# Shaping a nanobody against a DUF6429 domain

A tyrosine, flanked by a glycine and a proline, sits in a loop of the target, a DUF6429 domain-containing protein from Bacillota. The binder was a nanobody, numbered here sequentially along its chain, as is the target. All structures and binding outcomes below were predicted computationally, not measured.

Target: MRNPNQAVEELTLILMYLTRYNETLIPGYPDDIRSLKGYSFSAINKLANDELIYQGKHPSKSKYISFSDEGIQRAQELLNEYNIADWKNGE

Starting nanobody: QVQLVESGGGLVQAGGSLRLSCAASRRDPFIVATAWFRQAPGKEREFVAKISRKGDITTYGDSVKGRFTISRDNAEYLVYLQMDSLKPEDTAVYYCAAKVLLEDDDVRRFTDYWGQGTQVTVSS

Structure prediction before any mutation:
């Protein structure tokens, strides 16, 4: 059973993942996956300390985070565990 | 400033194997990923593989998936590309690159460090 602190951290990562957007930094390289900040600093800092997201050198100045590859994988696992559907491409 | 040096290229027959190495001139704590790209004459640069900073997560381009393996030495300064079942279509100059977080005002942009490249030639 998750305690409330764990739930806040997990739900914050889920929220950032569900509101993610792509940024092309270099043609041919996989897009950077980003999300805007808008969550508690303690949750964001914990997720960054766990290297699930990146904030840069001066976190208080940035408006967004970037997902690490590990963070994307973890978010996908959490969607499954919480029985939450991801967005659907209308392929 | 970090310099990347590729090695291990050469001439190999189709079906053969090569192992490329990428050495960084120094540790940089803001490198968040290392990747291999390749470029054949007259073609656009193609993404080959990337490995996360910790080495747990790898991503491959469709043309090399199942044949190439990217890995990292636990010493943190070396990244390898094991190329198996090589085909003439794999002939290219292979480049190592690193993604680096910039200053916080530029966190929306990443700067790649690039090596000079190493030639791989696969004969039929």
């Amino acid at each position: 059973m998750r305690n409330p602190n764990q739930a806040v951290e997990e739900l914050t990562l889920i929220l950032m993942y569900l509101t993610r957007y792509n940024e092309t930094l270099i043609p041919g390289y996989p897009d950077d996956i980003r999300s805007l900040k808008g969550y508690s600093f303690s949750a964001i800092n914990k997720l960054a300390n766990d290297e699930l997201i990146y904030q840069g050198k001066h976190p208080s100045k940035s408006k967004y985070i970037s997902f690490s590859d590990e963070g994307i994988q973890r978010a996908q696992e959490l969607l499954n565990e919480y029985n939450i559907a991801d967005w659907k491409n209308g392929e | 400033q970090v310099q990347l040096v590729e090695s291990g290229g050469g001439l190999v027959q189709a079906g053969g194997s090569l192992r490329l190495s990428c050495a960084a001139s120094r540790r940089d704590p803001f490198i968040v990923a290392t990747a291999w790209f390749r470029q054949a004459p007259g073609k656009e640069r193609e993404f080959v593989a990337k490995i996360s900073r910790k080495g747990d997560i790898t991503t491959y381009g469709d043309s090399v998936k199942g044949r190439f393996t990217i890995s990292r030495d636990n010493a943190e300064y070396l990244v390898y590309l094991q190329m198996d079942s090589l085909k003439p279509e794999d002939t290219a100059v292979y480049y190592c690159a690193a993604k680096v977080l910039l200053e916080d005002d530029d966190v929306r942009r990443f700067t790649d460090y690039w090596g000079q490249g190493t030639q791989v030639t696969v004969s039929s």

Each candidate was built on the best design so far, called the reference, and compared with it. The starting nanobody, the first reference, could not be placed reliably on the target.

## 1. F30Q

With F30Q in CDR1, predicted binding fell. An aromatic ring gave way to a polar amide, but neither design had a trustworthy placement, so contacts could not explain the loss.

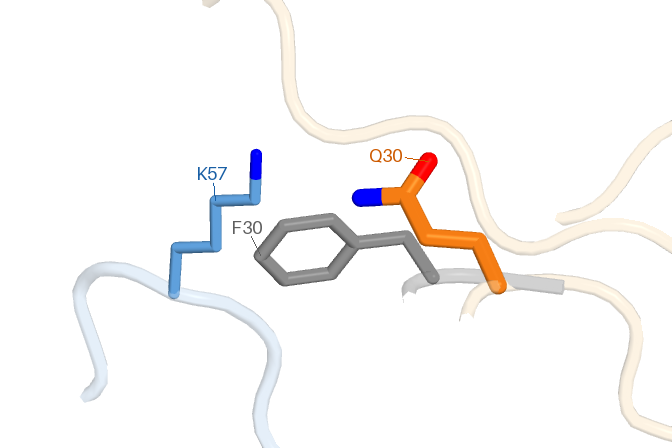
F30Q near the target's Lys57, with the old side chain gray, the new one orange and target residues blue. Each close-up shows one of several predicted models, with close polar atoms joined by dashes; the discussion ignores those that don't recur across predictions.

## 2. K50L

Under K50L, in CDR2, the interaction was predicted to be disfavoured. Leucine removed a positive charge, and the binding mode remained unresolved.

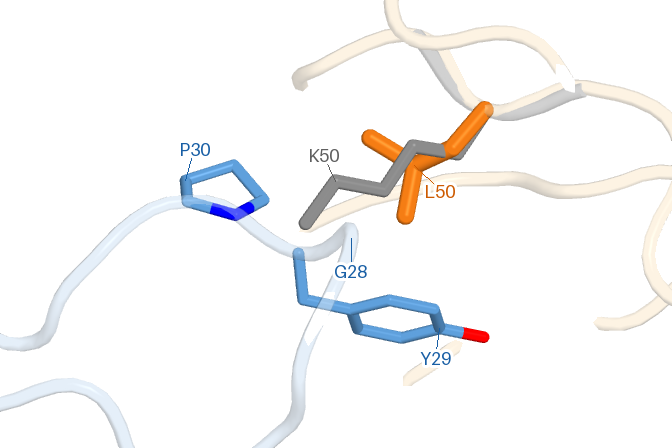
K50L with the target's Gly28, Tyr29 and Pro30, the old binder laid onto the new pose.

## 3. F30K

Predicted binding by F30K trailed that of the reference. Lysine, like glutamine, was a poorer choice than phenylalanine here, again with no dependable structure to show why.

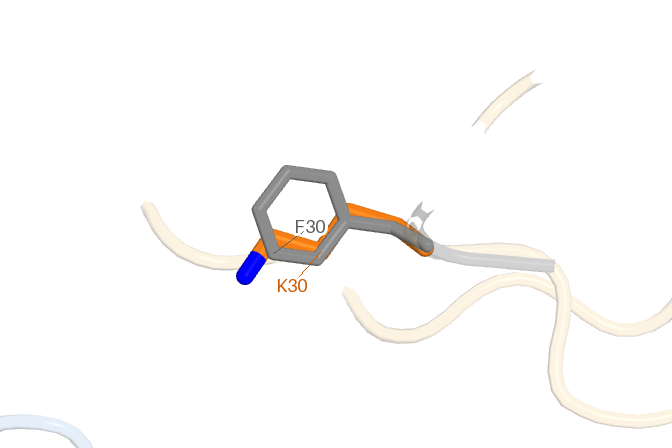
F30K, the old binder laid onto the new pose, with no target residue close enough to draw.

## 4. R108N

With R108N in CDR3, predicted binding dropped. The shorter, neutral side chain left the placement uncertain, and the starting design remained the reference.

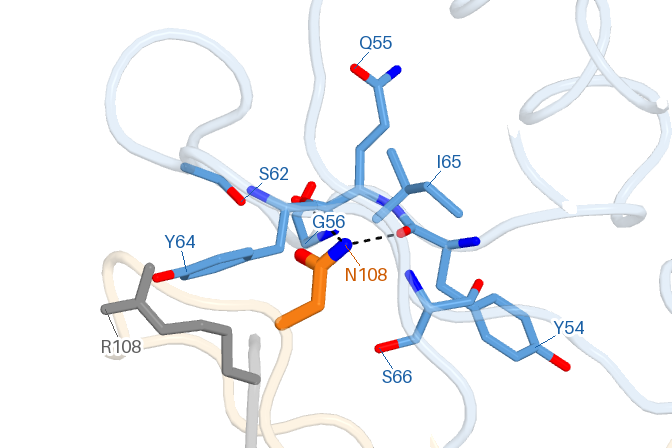
R108N with target residues including Tyr54, Gln55 and Tyr64, the old binder laid onto the new pose.

## 5. R109L and D112V

Under R109L and D112V together, the interaction was predicted to be strongly favoured. Two CDR3 charges became hydrophobic side chains, and a definite binding mode emerged. Val112 lay against the target's Ile26 and Tyr29, while Leu109 grazed its Arg34, Tyr54, Gln55, Gly56 and Ser66. Nonpolar groups were probably cheaper to bury there, though neither change could be credited alone. Both were carried forward as the reference.

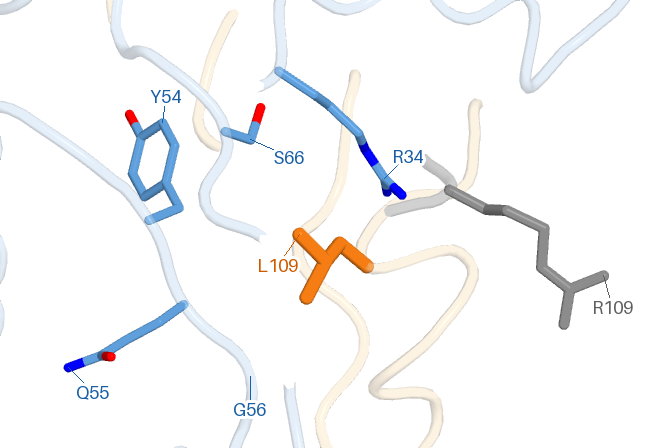
R109L with the target's Arg34, Tyr54, Gln55, Gly56 and Ser66, the old binder laid onto the new pose.

## 6. K99R and F110Y

Predicted binding with K99R and F110Y, both in CDR3, fell far short of the reference. Lys99 had rested on the target's Tyr29 and formed a salt bridge with its Asp32; arginine lost the bridge and only brushed Tyr29 and Tyr54. Tyr110 kept phenylalanine's contacts with the target's Asp32, Tyr54 and Ser66. The bulkier guanidinium, the added hydroxyl or both may have fitted poorly.

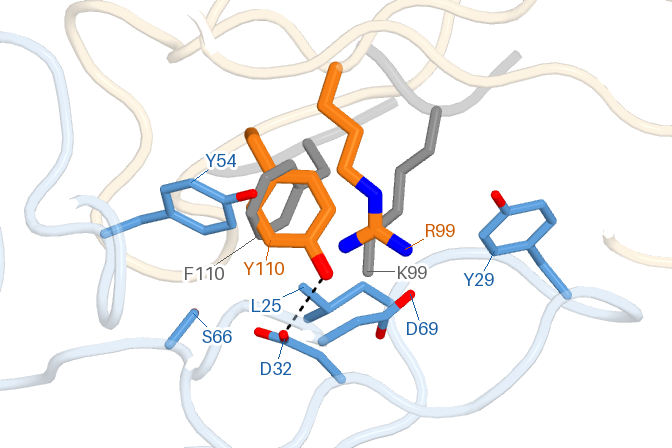
K99R and F110Y with target residues including Tyr29, Asp32, Tyr54 and Ser66.

## 7. R108E

With R108E in place, predicted binding stayed level. A backbone hydrogen bond to the target's Arg34 gave way to a salt bridge with it, while the nanobody's Asp106 lost hydrogen bonds to the backbone of the target's Lys57 and His58. Gains and losses may have cancelled, and the change was not kept.

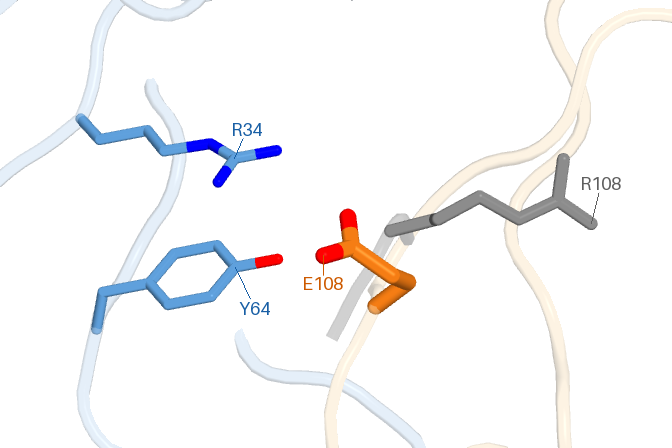
R108E with the target's Arg34 and Tyr64.

## 8. F110N

Under F110N, the interaction was predicted to be disfavoured. Phenylalanine had covered the target's Asp32, Tyr54 and Ser66, whereas asparagine made no lasting contact and the pose shifted. The ring apparently supplied a broad packing surface that a small amide could not.

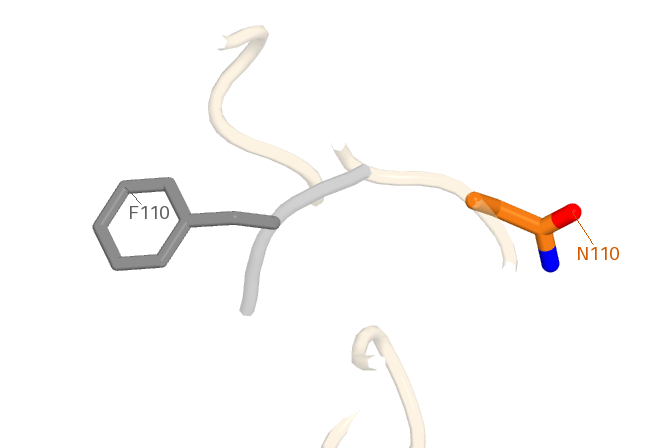
F110N, the old binder laid onto the new pose, with no target residue close enough to draw.

## 9. T111I

Predicted binding by T111I, in CDR3, was weaker than that of the reference. Threonine had just reached the target's Ile26; isoleucine held no contact, and the framework's Phe37 parted from the target's Pro30. Added hydrophobicity seemed to offer little without a surface to bury it against.

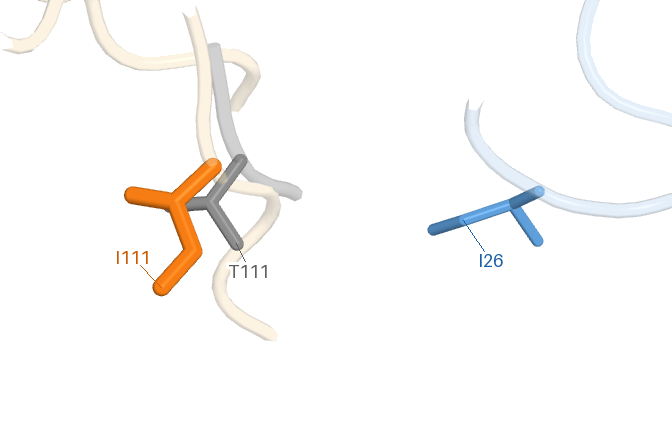
T111I with the target's Ile26.

## 10. V112F

With V112F in place, predicted binding rose. The ring kept valine's contacts with the target's Ile26 and Tyr29 and extended to Leu25. In the framework, Phe37 moved from the target's Pro30 to Ile26, and Phe47 met its Gly28 and Tyr29. Fuller coverage of this hydrophobic loop probably explained the gain, which came despite losing Asp106's hydrogen bonds to the target backbone. This became the reference.

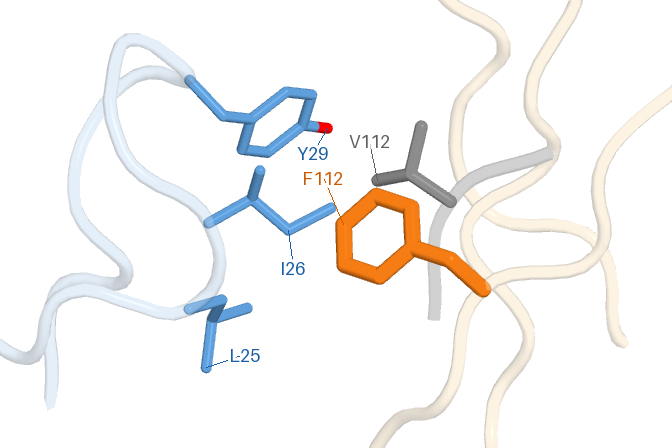
V112F with the target's Leu25, Ile26 and Tyr29.

## 11. D106T

Under D106T, in CDR3, the interaction was predicted to be essentially unaffected. Threonine leaned on the target's Lys61 as aspartate had, suggesting that the negative charge contributed little. Aspartate was retained.

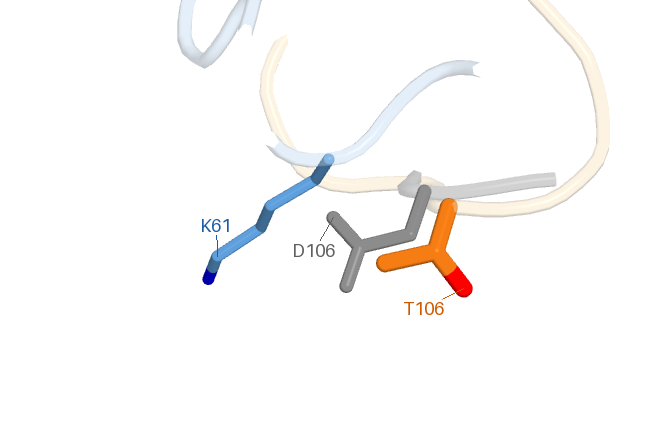
D106T with the target's Lys61.

## 12. L109F

Predicted binding by L109F resembled that of the reference. Leucine by now lay against the target's Tyr54, Gln55 and Tyr64, with a backbone hydrogen bond to Tyr64. Phenylalanine gave up that bond and Tyr54 but added Arg34, Ile65 and Ser66. This looked like an even trade between hydrophobic side chains, and leucine stayed.

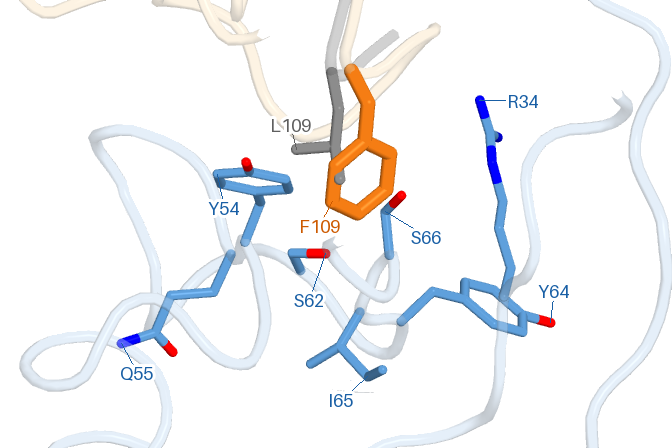
L109F with target residues including Arg34, Tyr54, Gln55 and Tyr64.

## 13. R108K

With R108K in place, predicted binding held steady. Both side chains only skimmed the target's Tyr64. Together with R108E, this suggested a peripheral position that tolerated either charge. The reference was unchanged.

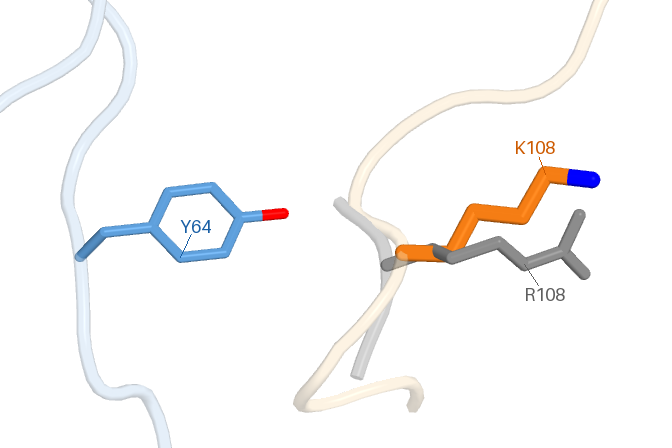
R108K with the target's Tyr64.

## 14. K50Y

Under K50Y, the interaction was predicted to be disfavoured. Lysine had lain along the target's Tyr29 and Pro30 and formed a salt bridge with its Asp69. Tyrosine kept the packing but offered Asp69 a neutral hydrogen bond, and the nanobody's Ile57 lost the target's Glu70. The charge probably mattered, consistent with K50L, although that candidate had no reliable structure.

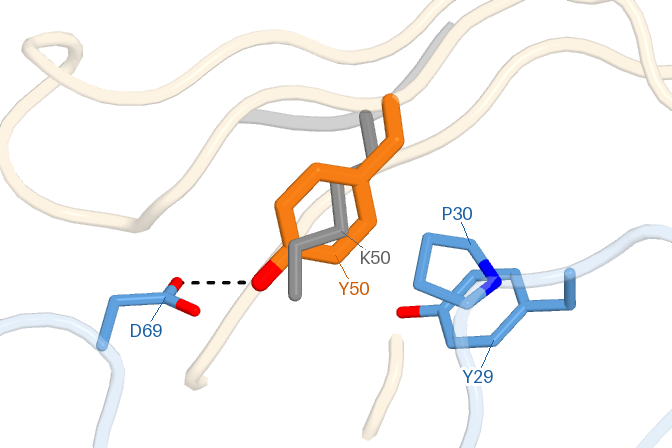
K50Y with the target's Tyr29, Pro30 and Asp69.

## 15. L101D

Predicted binding by L101D, in CDR3, trailed that of the reference. Leucine had fitted against the target's Tyr54 and Gly56; aspartate kept only a glancing contact with Tyr54. A short carboxylate, costly to strip of water, presumably suited this uncharged patch poorly.

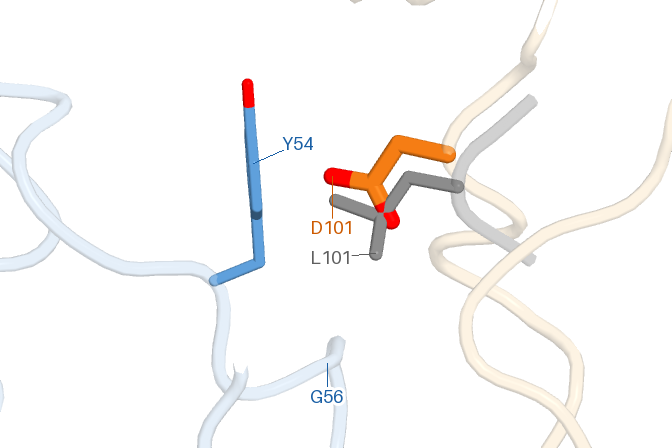
L101D with the target's Tyr54 and Gly56.

## 16. K99Q

With K99Q in place, predicted binding rose. Glutamine gave up the salt bridge to the target's Asp32, but stayed against Tyr29 and added a hydrogen bond to it. In CDR2, Ser52 gained a hydrogen bond to the target's Asp69, and Lys54 met its Glu51 and Glu70. A neutral amide may have been easier to bury beside Tyr29 than a charge. This became the reference.

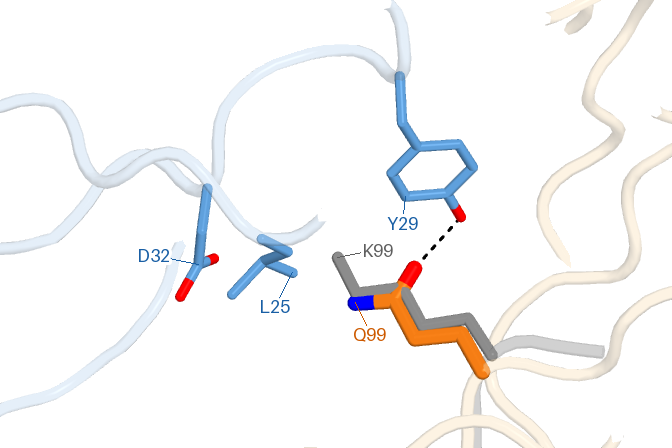
K99Q with the target's Leu25, Tyr29 and Asp32.

## 17. F30Y

Under F30Y, the interaction was predicted to be about the same. Either ring lay against the target's Lys57, and the hydroxyl added no evident contact. Phenylalanine was retained.

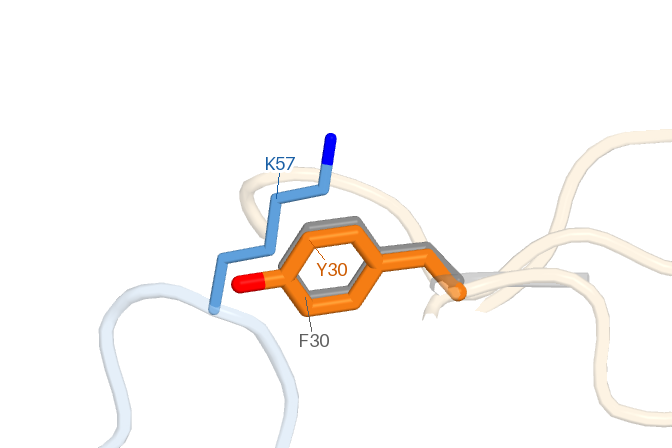
F30Y with the target's Lys57.

## 18. L109K and F112Y

Predicted binding with L109K and F112Y fell far below that of the reference. Lys109 lost leucine's hold on the target's Tyr54, Gln55 and Tyr64, while Tyr112 kept Ile26 and Tyr29 but lost Leu25. The framework's Phe37 and Phe47 also lost the target's Ile26 and Gly28, respectively. Added polarity at these packing positions was the likely cause, but the blame could not be divided.

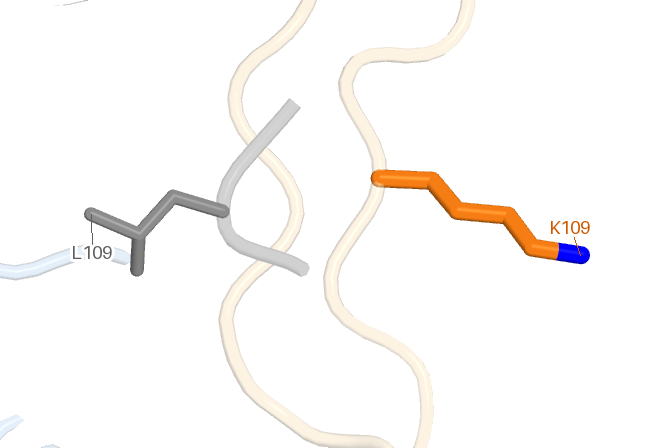
L109K, the old binder laid onto the new pose, with no target residue close enough to draw.

## The resulting design

Candidate 16 was the best overall. It differed from the start by K99Q, R109L and D112F, had a confidently modelled interface and was predicted to bind far better.

Final nanobody: QVQLVESGGGLVQAGGSLRLSCAASRRDPFIVATAWFRQAPGKEREFVAKISRKGDITTYGDSVKGRFTISRDNAEYLVYLQMDSLKPEDTAVYYCAAQVLLEDDDVRLFTFYWGQGTQVTVSS

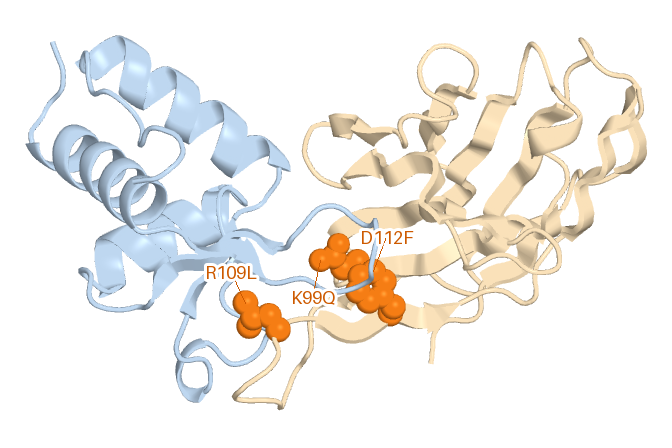
The final complex, target pale blue and nanobody pale orange, with side chains that differ from the start as orange spheres.

## What this target wants

The predictions favoured hydrophobic cover for the target's loop from Leu25 to Pro30. Phenylalanine did this better than valine at nanobody position 112, with the framework's Phe37, Phe47 and Trp114 alongside. At position 99, a neutral glutamine hydrogen bonding to the target's Tyr29 was preferred to lysine and its salt bridge.

Around the target's Tyr54 and Tyr64, they favoured nonpolar nanobody side chains: leucine at 101, leucine or phenylalanine at 109, and phenylalanine at 110. Charge appeared useful in CDR2, where Lys50 paired with the target's Asp69 and the untested Arg53 with its Glu51. Position 30 accepted either phenylalanine or tyrosine, and once the binding mode was established, 106 and 108 tolerated the changes tried.

The predictions argued against small polar or charged residues at 101 and 110, isoleucine at 111, and removing the charge at 50. The pairs K99R with F110Y and L109K with F112Y carried the largest predicted penalties.